# Designing a minibinder against a bacterial peptidase

The target is a peptidase, or possibly one domain of it, from the candidate phyla of Bacteria.

Target sequence: MTKFVLHGGATRRFELEGNRGFFKEILTGLPQKVRVLLIYYARPETDFFELLQDDTNNFRSTSPDKDIELEIASEDQDTFRKQIENADVIYVRGGDTKKLLAKINQTPDFADLIKGKVYAGSSAGMYLLCKHYYSNDRKQFEQGLGILPIKGLAHWDQSKHDILDQLKNIGEDLPIYKLSEGQFIVLES

Starting binder sequence: MEDEDFEGEDEFIELFLAFLRKRLGLDDEEVSKVRRIMRELFREVRANPDLYRNDEDLTPLVVRLVAEHGFDPRNGKRIVKAMKRAVKRFLRR

Computed backbone of the complex, before any changes:
């Protein structure tokens, strides 16, 4: 059973009350020692240390009684596979979804590797799993890996109802998850 | 006694060293050099806050300290770039 904790964006904004619940949900049910693999492929390398600082703080402050080890995903495919195998949590930050997809596609067994783990994904990290999603940056409908039979719309607000209606009609008739910034959902498969 | 370290300084340094080691492939000697550089940098900034009020004044300090400890030319430039960004963020938090 793989637990998916999917988030609508803006994990660093403290004024979004859902963000504390998001990190708590990721860690719920995990043992005292937790290994987190941080997938930053959607972001430029110049952001990585800032992201590491923020994620380290958020995970450790959420469960200060746990021993939480964090590791940034390697660009090397063999190392990346070993990192996934060793991790309890796979955490995927948002950014450029196409860049994220291109990199993950170099590991064609990714879907198998994450089985039994906690997968947490924000914005592009949710889109990675979807069959269909909407790219705000590219203003078009695109396809993720289809690991989950779902459609996704992150950064949701009421101005996006036309986009939601169009997403309903793309491809198969699948569940759609529209998630506001700070909002998250939990799915299992 | 002068127990004037910035709050969280040691934790920041060790997190940054772990990051750099993996990203740049630094060996133990290079990591030790960067640790000394960061401690020297923070000591200098604490002792001379008016000299380092602006971010652009940090660059000559970082460049000098990295040059004084000697690195492979490829790594020295990368260390300067990464350190400037990280230290600026820490000091301006």
């Amino acid at each position: 059973m793989t637990k998916f904790v999917l988030h609508g964006g803006a994990t660093r904004r403290f004024e979004l009350e859902g963000n504390r619940g998001f990190f708590k949900e990721i860690l719920t049910g995990l043992p005292q020692k937790v290994r987190v693999l941080l997938i930053y492929y959607a972001r430029p390398e110049t952001d990585f240390f800032e992201l590491l600082q923020d994620d380290t703080n958020n995970f450790r402050s959420t469960s200060p009684d746990k021993d939480i080890e964090l590791e940034i995903a390697s660009e090397d495919q063999d190392t990346f596979r070993k990192q996934i195998e060793n991790a309890d949590v796979i955490y995927v930050r948002g950014g450029d979804t196409k860049k994220l997809l291109a990199k993950i596609n170099q590991t064609p067994d990714f879907a198998d590797l994450i089985k039994g783990k906690v997968y947490a994904g924000s914005s592009a990290g949710m889109y990675l799993l979807c069959k269909h999603y909407y790219s705000n940056d590219r203003k078009q409908f695109e396809q993720g890996l289809g690991i989950l039979p779902i459609k996704g719309l992150a950064h949701w607000d009421q101005s996006k109802h036309d986009i939601l209606d169009q997403l309903k009609n793309i491809g198969e008739d699948l569940p759609i998850y529209k998630l506001s910034e700070g909002q998250f959902i939990v799915l299992e498969s | 006694m002068e127990d004037e370290d910035f709050e969280g300084e040691d934790e920041f340094i060790e997190l940054f060293l772990a990051f750099l080691r993996k990203r740049l492939g630094l060996d133990d000697e290079e990591v030790s050099k960067v640790r000394r550089i960061m401690r020297e940098l923070f000591r200098e900034v604490r002792a001379n806050p008016d000299l380092y009020r602006n971010d652009e004044d940090l660059t000559p300090l970082v460049v000098r300290l990295v040059a004084e400890h000697g690195f492979d030319p490829r790594n020295g430039k990368r260390i300067v770039k990464a350190m400037k960004r990280a230290v600026k963020r820490f000091l301006r938090r």

All structures and binding outcomes here are computed predictions, not measurements.

## Binder helices 1 and 2

The first variant is Phe19→Tyr/Lys22→Tyr, both in the binder's helix 1. The starting design has no reliable placement on the target, so neither old residue has known contacts. The variant ranks lower and is dropped. It too lacks a dependable pose, leaving no contacts to explain the result.

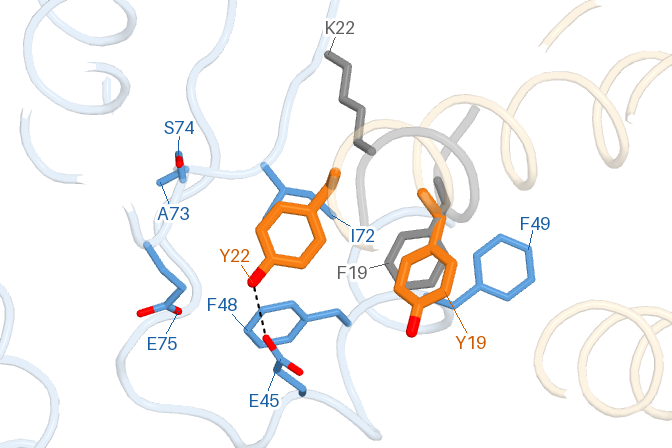
Phe19→Tyr/Lys22→Tyr near target Glu45, Phe48, Phe49 and Ile72, with old side chains in gray, new ones in orange and target residues in blue. In every panel, a dashed line is a polar contact in that particular model; the discussion ignores those that don't recur across predictions.

Leu15→Asn puts a small amide in place of a hydrophobic helix 1 residue, again with no established partner. By the model, this variant is less likely to bind than the starting design. Its placement remains uncertain. Asparagine favors helices less than leucine does, which may contribute.

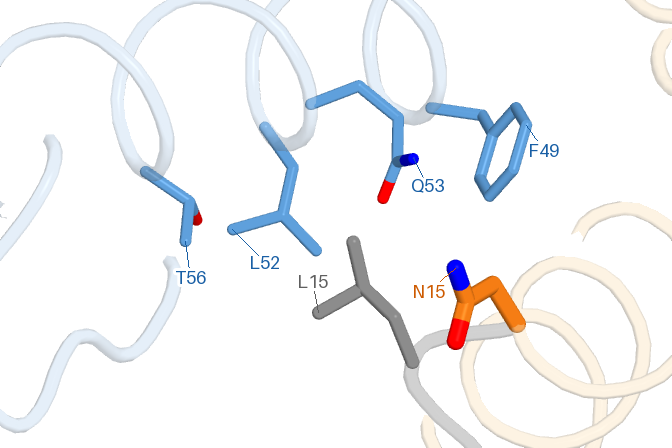
Leu15→Asn beside target Phe49, Leu52, Gln53 and Thr56.

Leu24→Phe/Ser32→Ala changes one residue in helix 1 and one in helix 2, neither with known contacts. Predicted affinity rises sharply, and the variant becomes the current lead. The binder now has a defined pose, with Phe24 against target Glu45 and Ala32 making no lasting contact. The ring may help seat helix 1, and alanine may steady helix 2, but their contributions cannot be separated.

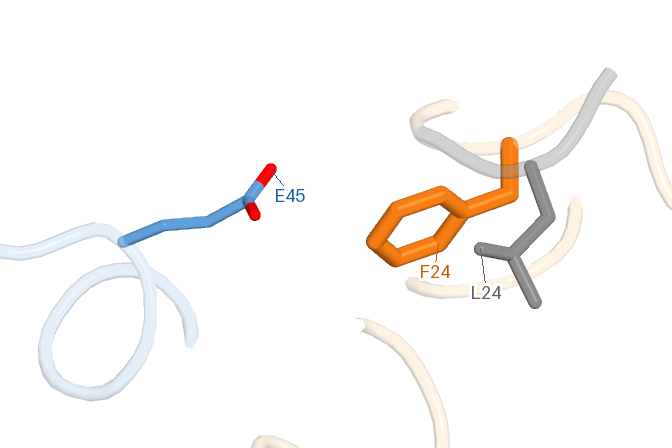
Leu24→Phe with target Glu45.

## The aromatic patch and its acidic border

In the current lead, binder Phe19 rests against a hydrophobic patch formed by target Phe48, Phe49 and Ile72, while Arg78, in helix 4, forms a salt bridge with target Glu45. Phe19→Val/Arg78→Tyr alters both. The result is a large predicted loss, and the model can no longer place the binder reliably. Valine is probably too short to span the patch, and tyrosine has no positive charge to offer the glutamate. Either could be responsible.

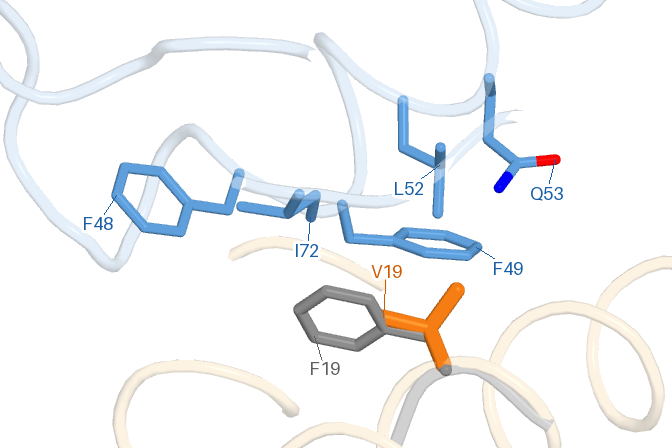
Phe19→Val laid onto the earlier pose, with target Phe48, Phe49 and Ile72.

Arg89→Val replaces a helix 4 residue that lies against target Glu50 and forms a salt bridge with it. This variant comes out ahead in the prediction and takes over as the current lead. Val89 keeps the contact, while binder Arg85 and Arg92 gain salt bridges to Glu50. The compact side chain may give these neighbors room to reach the acid, so that the charge pairing moves rather than disappears.

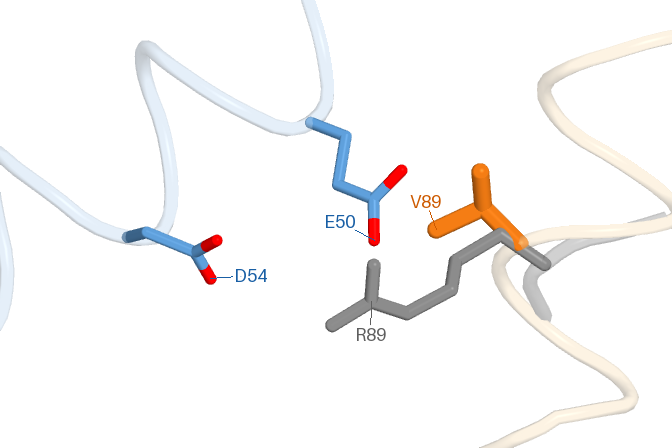
Arg89→Val near target Glu50 and Asp54.

Binder Arg85 now touches target Thr46 and Asp47 and pairs its charge with Asp47 and Glu50. With Arg85→Phe, predicted affinity falls, so the arginine stays. Phe85 retains only the contact with Thr46. A nonpolar ring can cover the threonine, but it probably makes a poor neighbor for carboxylates, to which it offers neither charge nor hydrogen bonds.

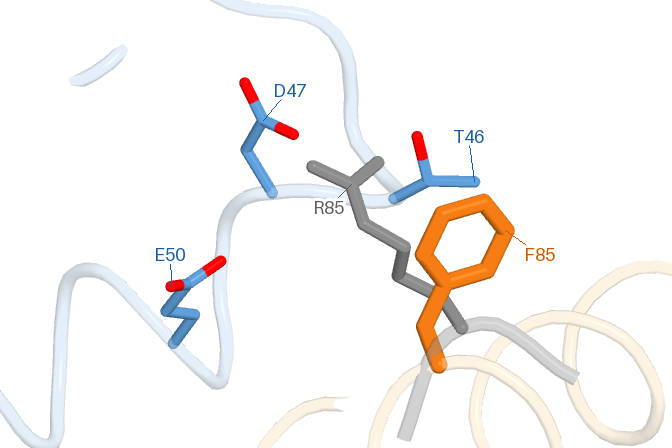
Arg85→Phe with target Thr46, Asp47 and Glu50.

Phe19→Lys/Arg78→Lys returns to the binder's ring on the hydrophobic patch and its salt bridge to target Glu45. The variant is much less likely to bind, by the model, and has no trustworthy pose. Position 78 keeps its charge, so suspicion falls mainly on Lys19, which would bring a charge into nonpolar surroundings. Lysine's shorter reach at 78 could also matter.

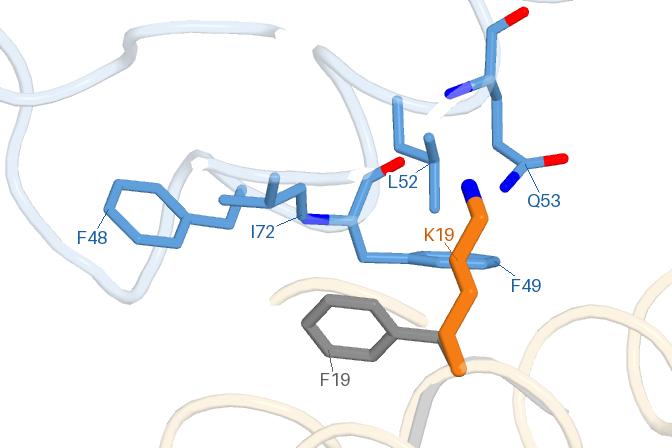
Phe19→Lys laid onto the earlier pose, with target Phe48, Phe49 and Ile72.

Phe12→Val/Ala86→Glu approaches target Phe49 from both helices: binder Phe12 leans on it, and Ala86 just grazes it. This pair ranks far lower than the current lead. Val12 scarcely reaches the ring, Glu86 presses against it, and binder Val89 loses contact with target Glu50. The likely costs are reduced aromatic contact and a new negative charge beside a hydrophobic residue on an already acidic surface.

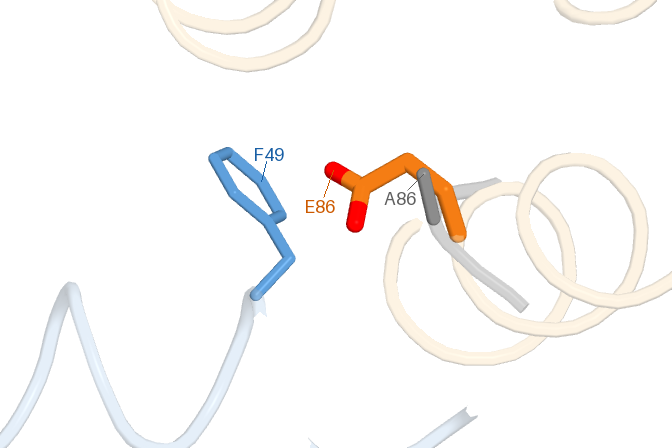
Ala86→Glu beside target Phe49.

In Phe19→Leu/Val89→Glu, the old binder residues contact the hydrophobic patch and target Glu50, respectively. The prediction puts the variant far behind, without a settled pose. Leucine is hydrophobic but lacks phenylalanine's broad, flat face, and Glu89 would be expected to repel Glu50. With both changed together, it remains open whether leucine alone would be tolerated.

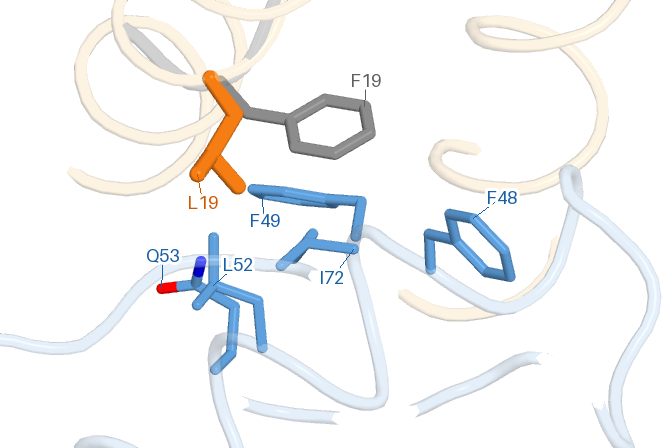
Phe19→Leu laid onto the earlier pose, with target Phe48, Phe49 and Ile72.

Leu15→Tyr/Arg78→Ile changes the binder leucine that touches target Phe49 and Gln53, together with the arginine paired with Glu45. Predicted affinity falls steeply. Tyr15 keeps the leucine's contacts and adds a hydrogen bond to Gln53, while Ile78 meets target Thr46 instead. Binder Phe24 settles against Glu45 and Val89 reaches Gln53, but Arg23 no longer lies closely against Glu45, nor Arg85 against Thr46. The new contacts apparently cannot make up for the missing salt bridge, although the tyrosine's bulk may also shift the fit.

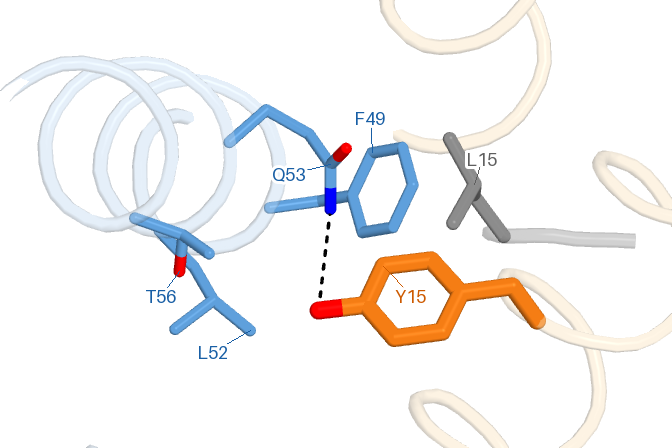
Leu15→Tyr with target Phe49, Leu52, Gln53 and Thr56.

Asp10→Glu/Arg85→His combines a helix 1 residue that makes no steady contact with the arginine serving target Thr46, Asp47 and Glu50. The prediction is essentially unchanged, and the current lead is kept. Glu10 stays clear of the target. His85 touches Thr46 and forms hydrogen bonds to its backbone and to Glu50. Set beside the phenylalanine result, this suggests that position 85 benefits from polar interactions, which need not be salt bridges.

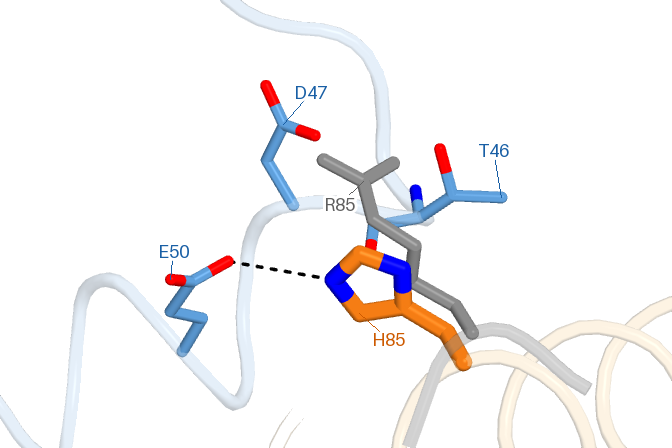
Arg85→His with target Thr46, Asp47 and Glu50.

## Around target Phe49 and Glu45

Binder Leu15 and Phe16 both lie against target Phe49, with Leu15 also reaching Gln53. Leu15→Gln/Phe16→Val produces a large predicted loss. No reliable pose remains. Making one side chain polar and shortening its neighbor probably strips away too much of the nonpolar surface that covers the target's ring.

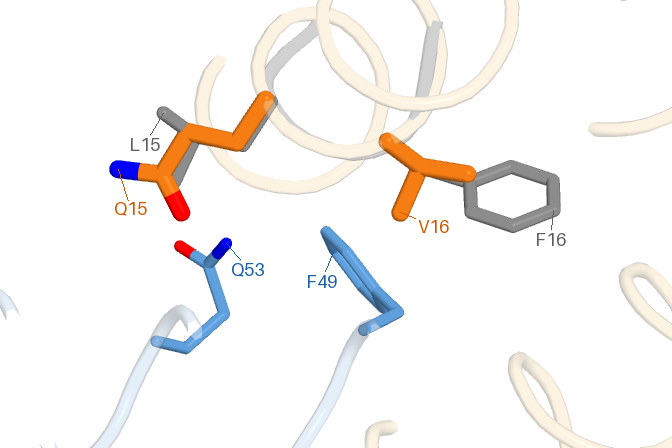
Leu15→Gln/Phe16→Val laid onto the earlier pose, with target Phe49 and Gln53.

Phe24→Lys/Arg78→Leu moves a positive charge between binder positions facing target Glu45, which Phe24 brushes and Arg78 holds in a salt bridge. The variant comes out far behind in the prediction. Lys24 does pair with Glu45, and Leu78 lightly touches target Thr46. However, binder Leu15 loses target Phe49, and Arg23 loses both its close contact with Glu45 and its salt bridge to target Glu75. A charge supplied from another direction seems not to support the same fit of helix 1.

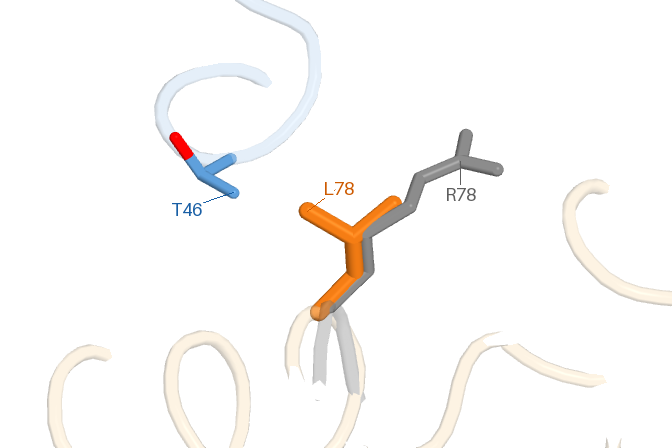
Arg78→Leu near target Thr46, with the old binder laid onto the new pose.

Phe16→Met changes just one of the binder rings touching target Phe49. By the model, binding becomes much less likely, and the pose is no longer dependable. Methionine is hydrophobic and fairly large, so those properties alone appear insufficient. The position probably needs phenylalanine's rigid, flat shape, whether to meet the target or to support the binder's own fold.

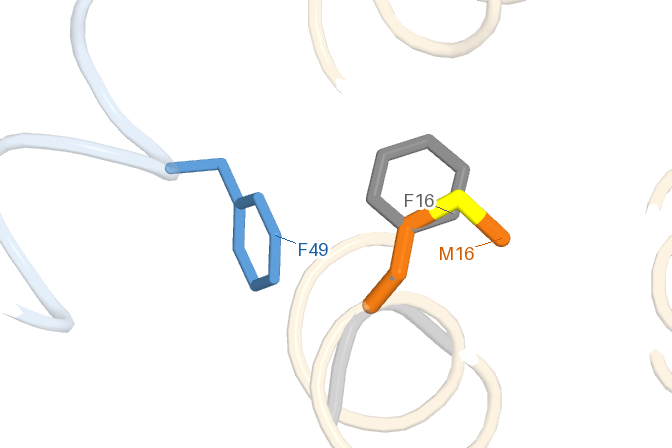
Phe16→Met laid onto the earlier pose, with target Phe49.

Lys22→Arg/Arg78→Gln alters a binder lysine that grazes target Glu71 and the arginine paired with Glu45. It ranks far lower. Neither new residue holds a steady contact. Binder Arg92 gains contact with target Glu50 and a salt bridge to Asp54, but Leu15 leaves Phe49, and Arg23 again loses its close contact with Glu45 and its bridge to Glu75. The same losses accompanied Leu78, which suggests that Arg78 helps hold the wider interface in position.

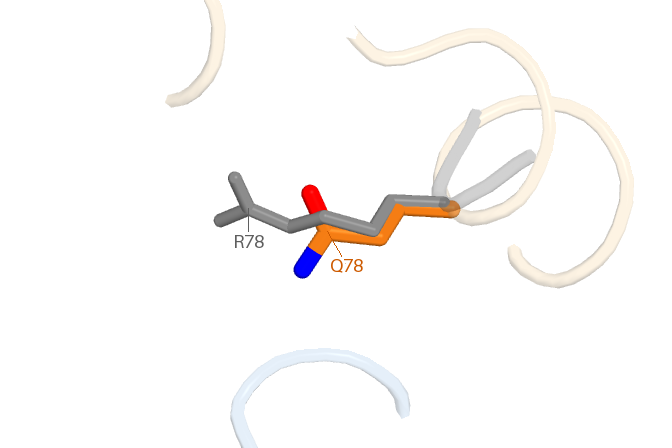
Arg78→Gln with the old binder laid onto the new pose and no target residue near enough to be drawn.

Binder Phe16 contacts target Phe49, and Lys81, in helix 4, lies against target Thr46. Under Phe16→Tyr/Lys81→Leu, predicted affinity drops sharply. Tyr16 still meets Phe49, and binder Phe19 gains target Leu52, but Leu81 makes no lasting contact and Arg85 also loses its hold on Thr46. Helix 4 may be loosening there, or the added hydroxyl may be awkward at position 16. The variant does not distinguish these explanations.

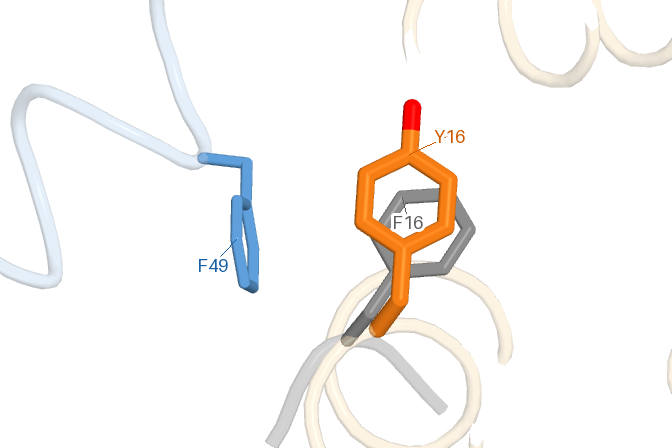
Phe16→Tyr beside target Phe49.

Phe19→His edits only the binder residue spanning target Phe48, Phe49 and Ile72. The predicted loss is large, and the binder has no reliable placement. Histidine is aromatic, but smaller and much more polar. This isolated edit supports what the paired edits suggested: the patch seems to favor a full-sized, nonpolar ring.

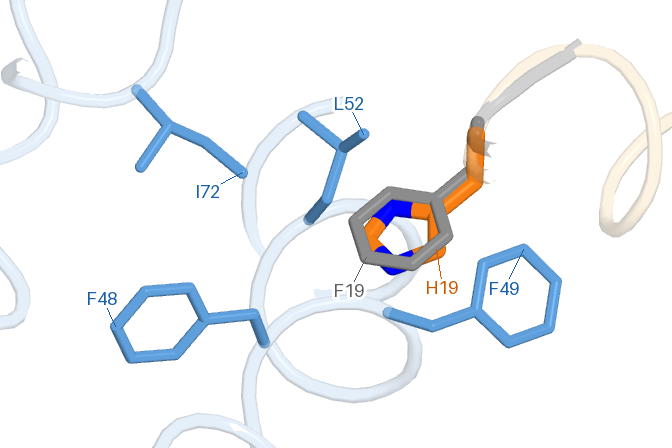
Phe19→His laid onto the earlier pose, with target Phe48, Phe49, Leu52 and Ile72.

Phe12→Tyr/Ala82→Val changes a binder ring that touches target Phe49 and a helix 4 alanine with no steady contact. The variant brings a predicted gain and becomes the current lead. Tyr12 preserves the aromatic contact, while Val82 reaches target Glu45. Valine may fill a gap beside the glutamate's carbon chain, though the benefit cannot be assigned to either edit alone.

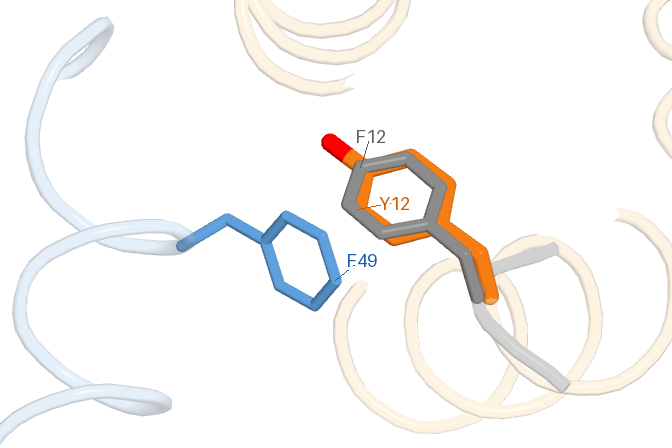
Phe12→Tyr beside target Phe49.

## The whole interface

That variant is the best design overall. It carries Phe12→Tyr/Leu24→Phe/Ser32→Ala/Ala82→Val/Arg89→Val, ranks far higher than the starting design, and has a confidently predicted interface.

Final binder sequence: MEDEDFEGEDEYIELFLAFLRKRFGLDDEEVAKVRRIMRELFREVRANPDLYRNDEDLTPLVVRLVAEHGFDPRNGKRIVKVMKRAVKVFLRR

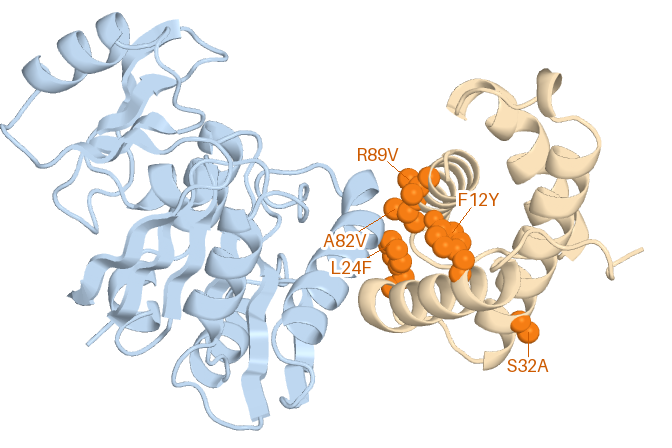
The final complex, with the target in pale blue, the binder in pale orange and side chains that differ from the start as orange spheres.

The predictions favor a binder that surrounds target Phe49 with nonpolar surface. Binder Phe19, which also covers Phe48 and Ile72, and Phe16 have the clearest support, since a single edit at either brings a large predicted loss. An aromatic residue at 12, leucine at 15 and a small, uncharged residue at 86 complete the cluster, although the evidence for these comes mostly from paired edits.

Along the acidic border, the predictions favor well-placed arginines. Binder Arg23 bridges target Glu45 and Glu75, and Arg78 also pairs with Glu45. Every variant replacing Arg78 ranks far lower, though each carries a second edit. Phe24 and Val82 add nonpolar contact around the same glutamate. Position 85 appears to suit a hydrogen-bonding side chain, even though Arg85 keeps only its Thr46 contact in the final model. At 89, beside target Glu50, compact valine is preferred to arginine.

The changes to avoid, by these predictions, are shrinking the rings at binder positions 12, 16 and 19, putting charged or strongly polar side chains against the hydrophobic patch, adding acids at 86 or 89, and giving up Arg78 for new contacts elsewhere.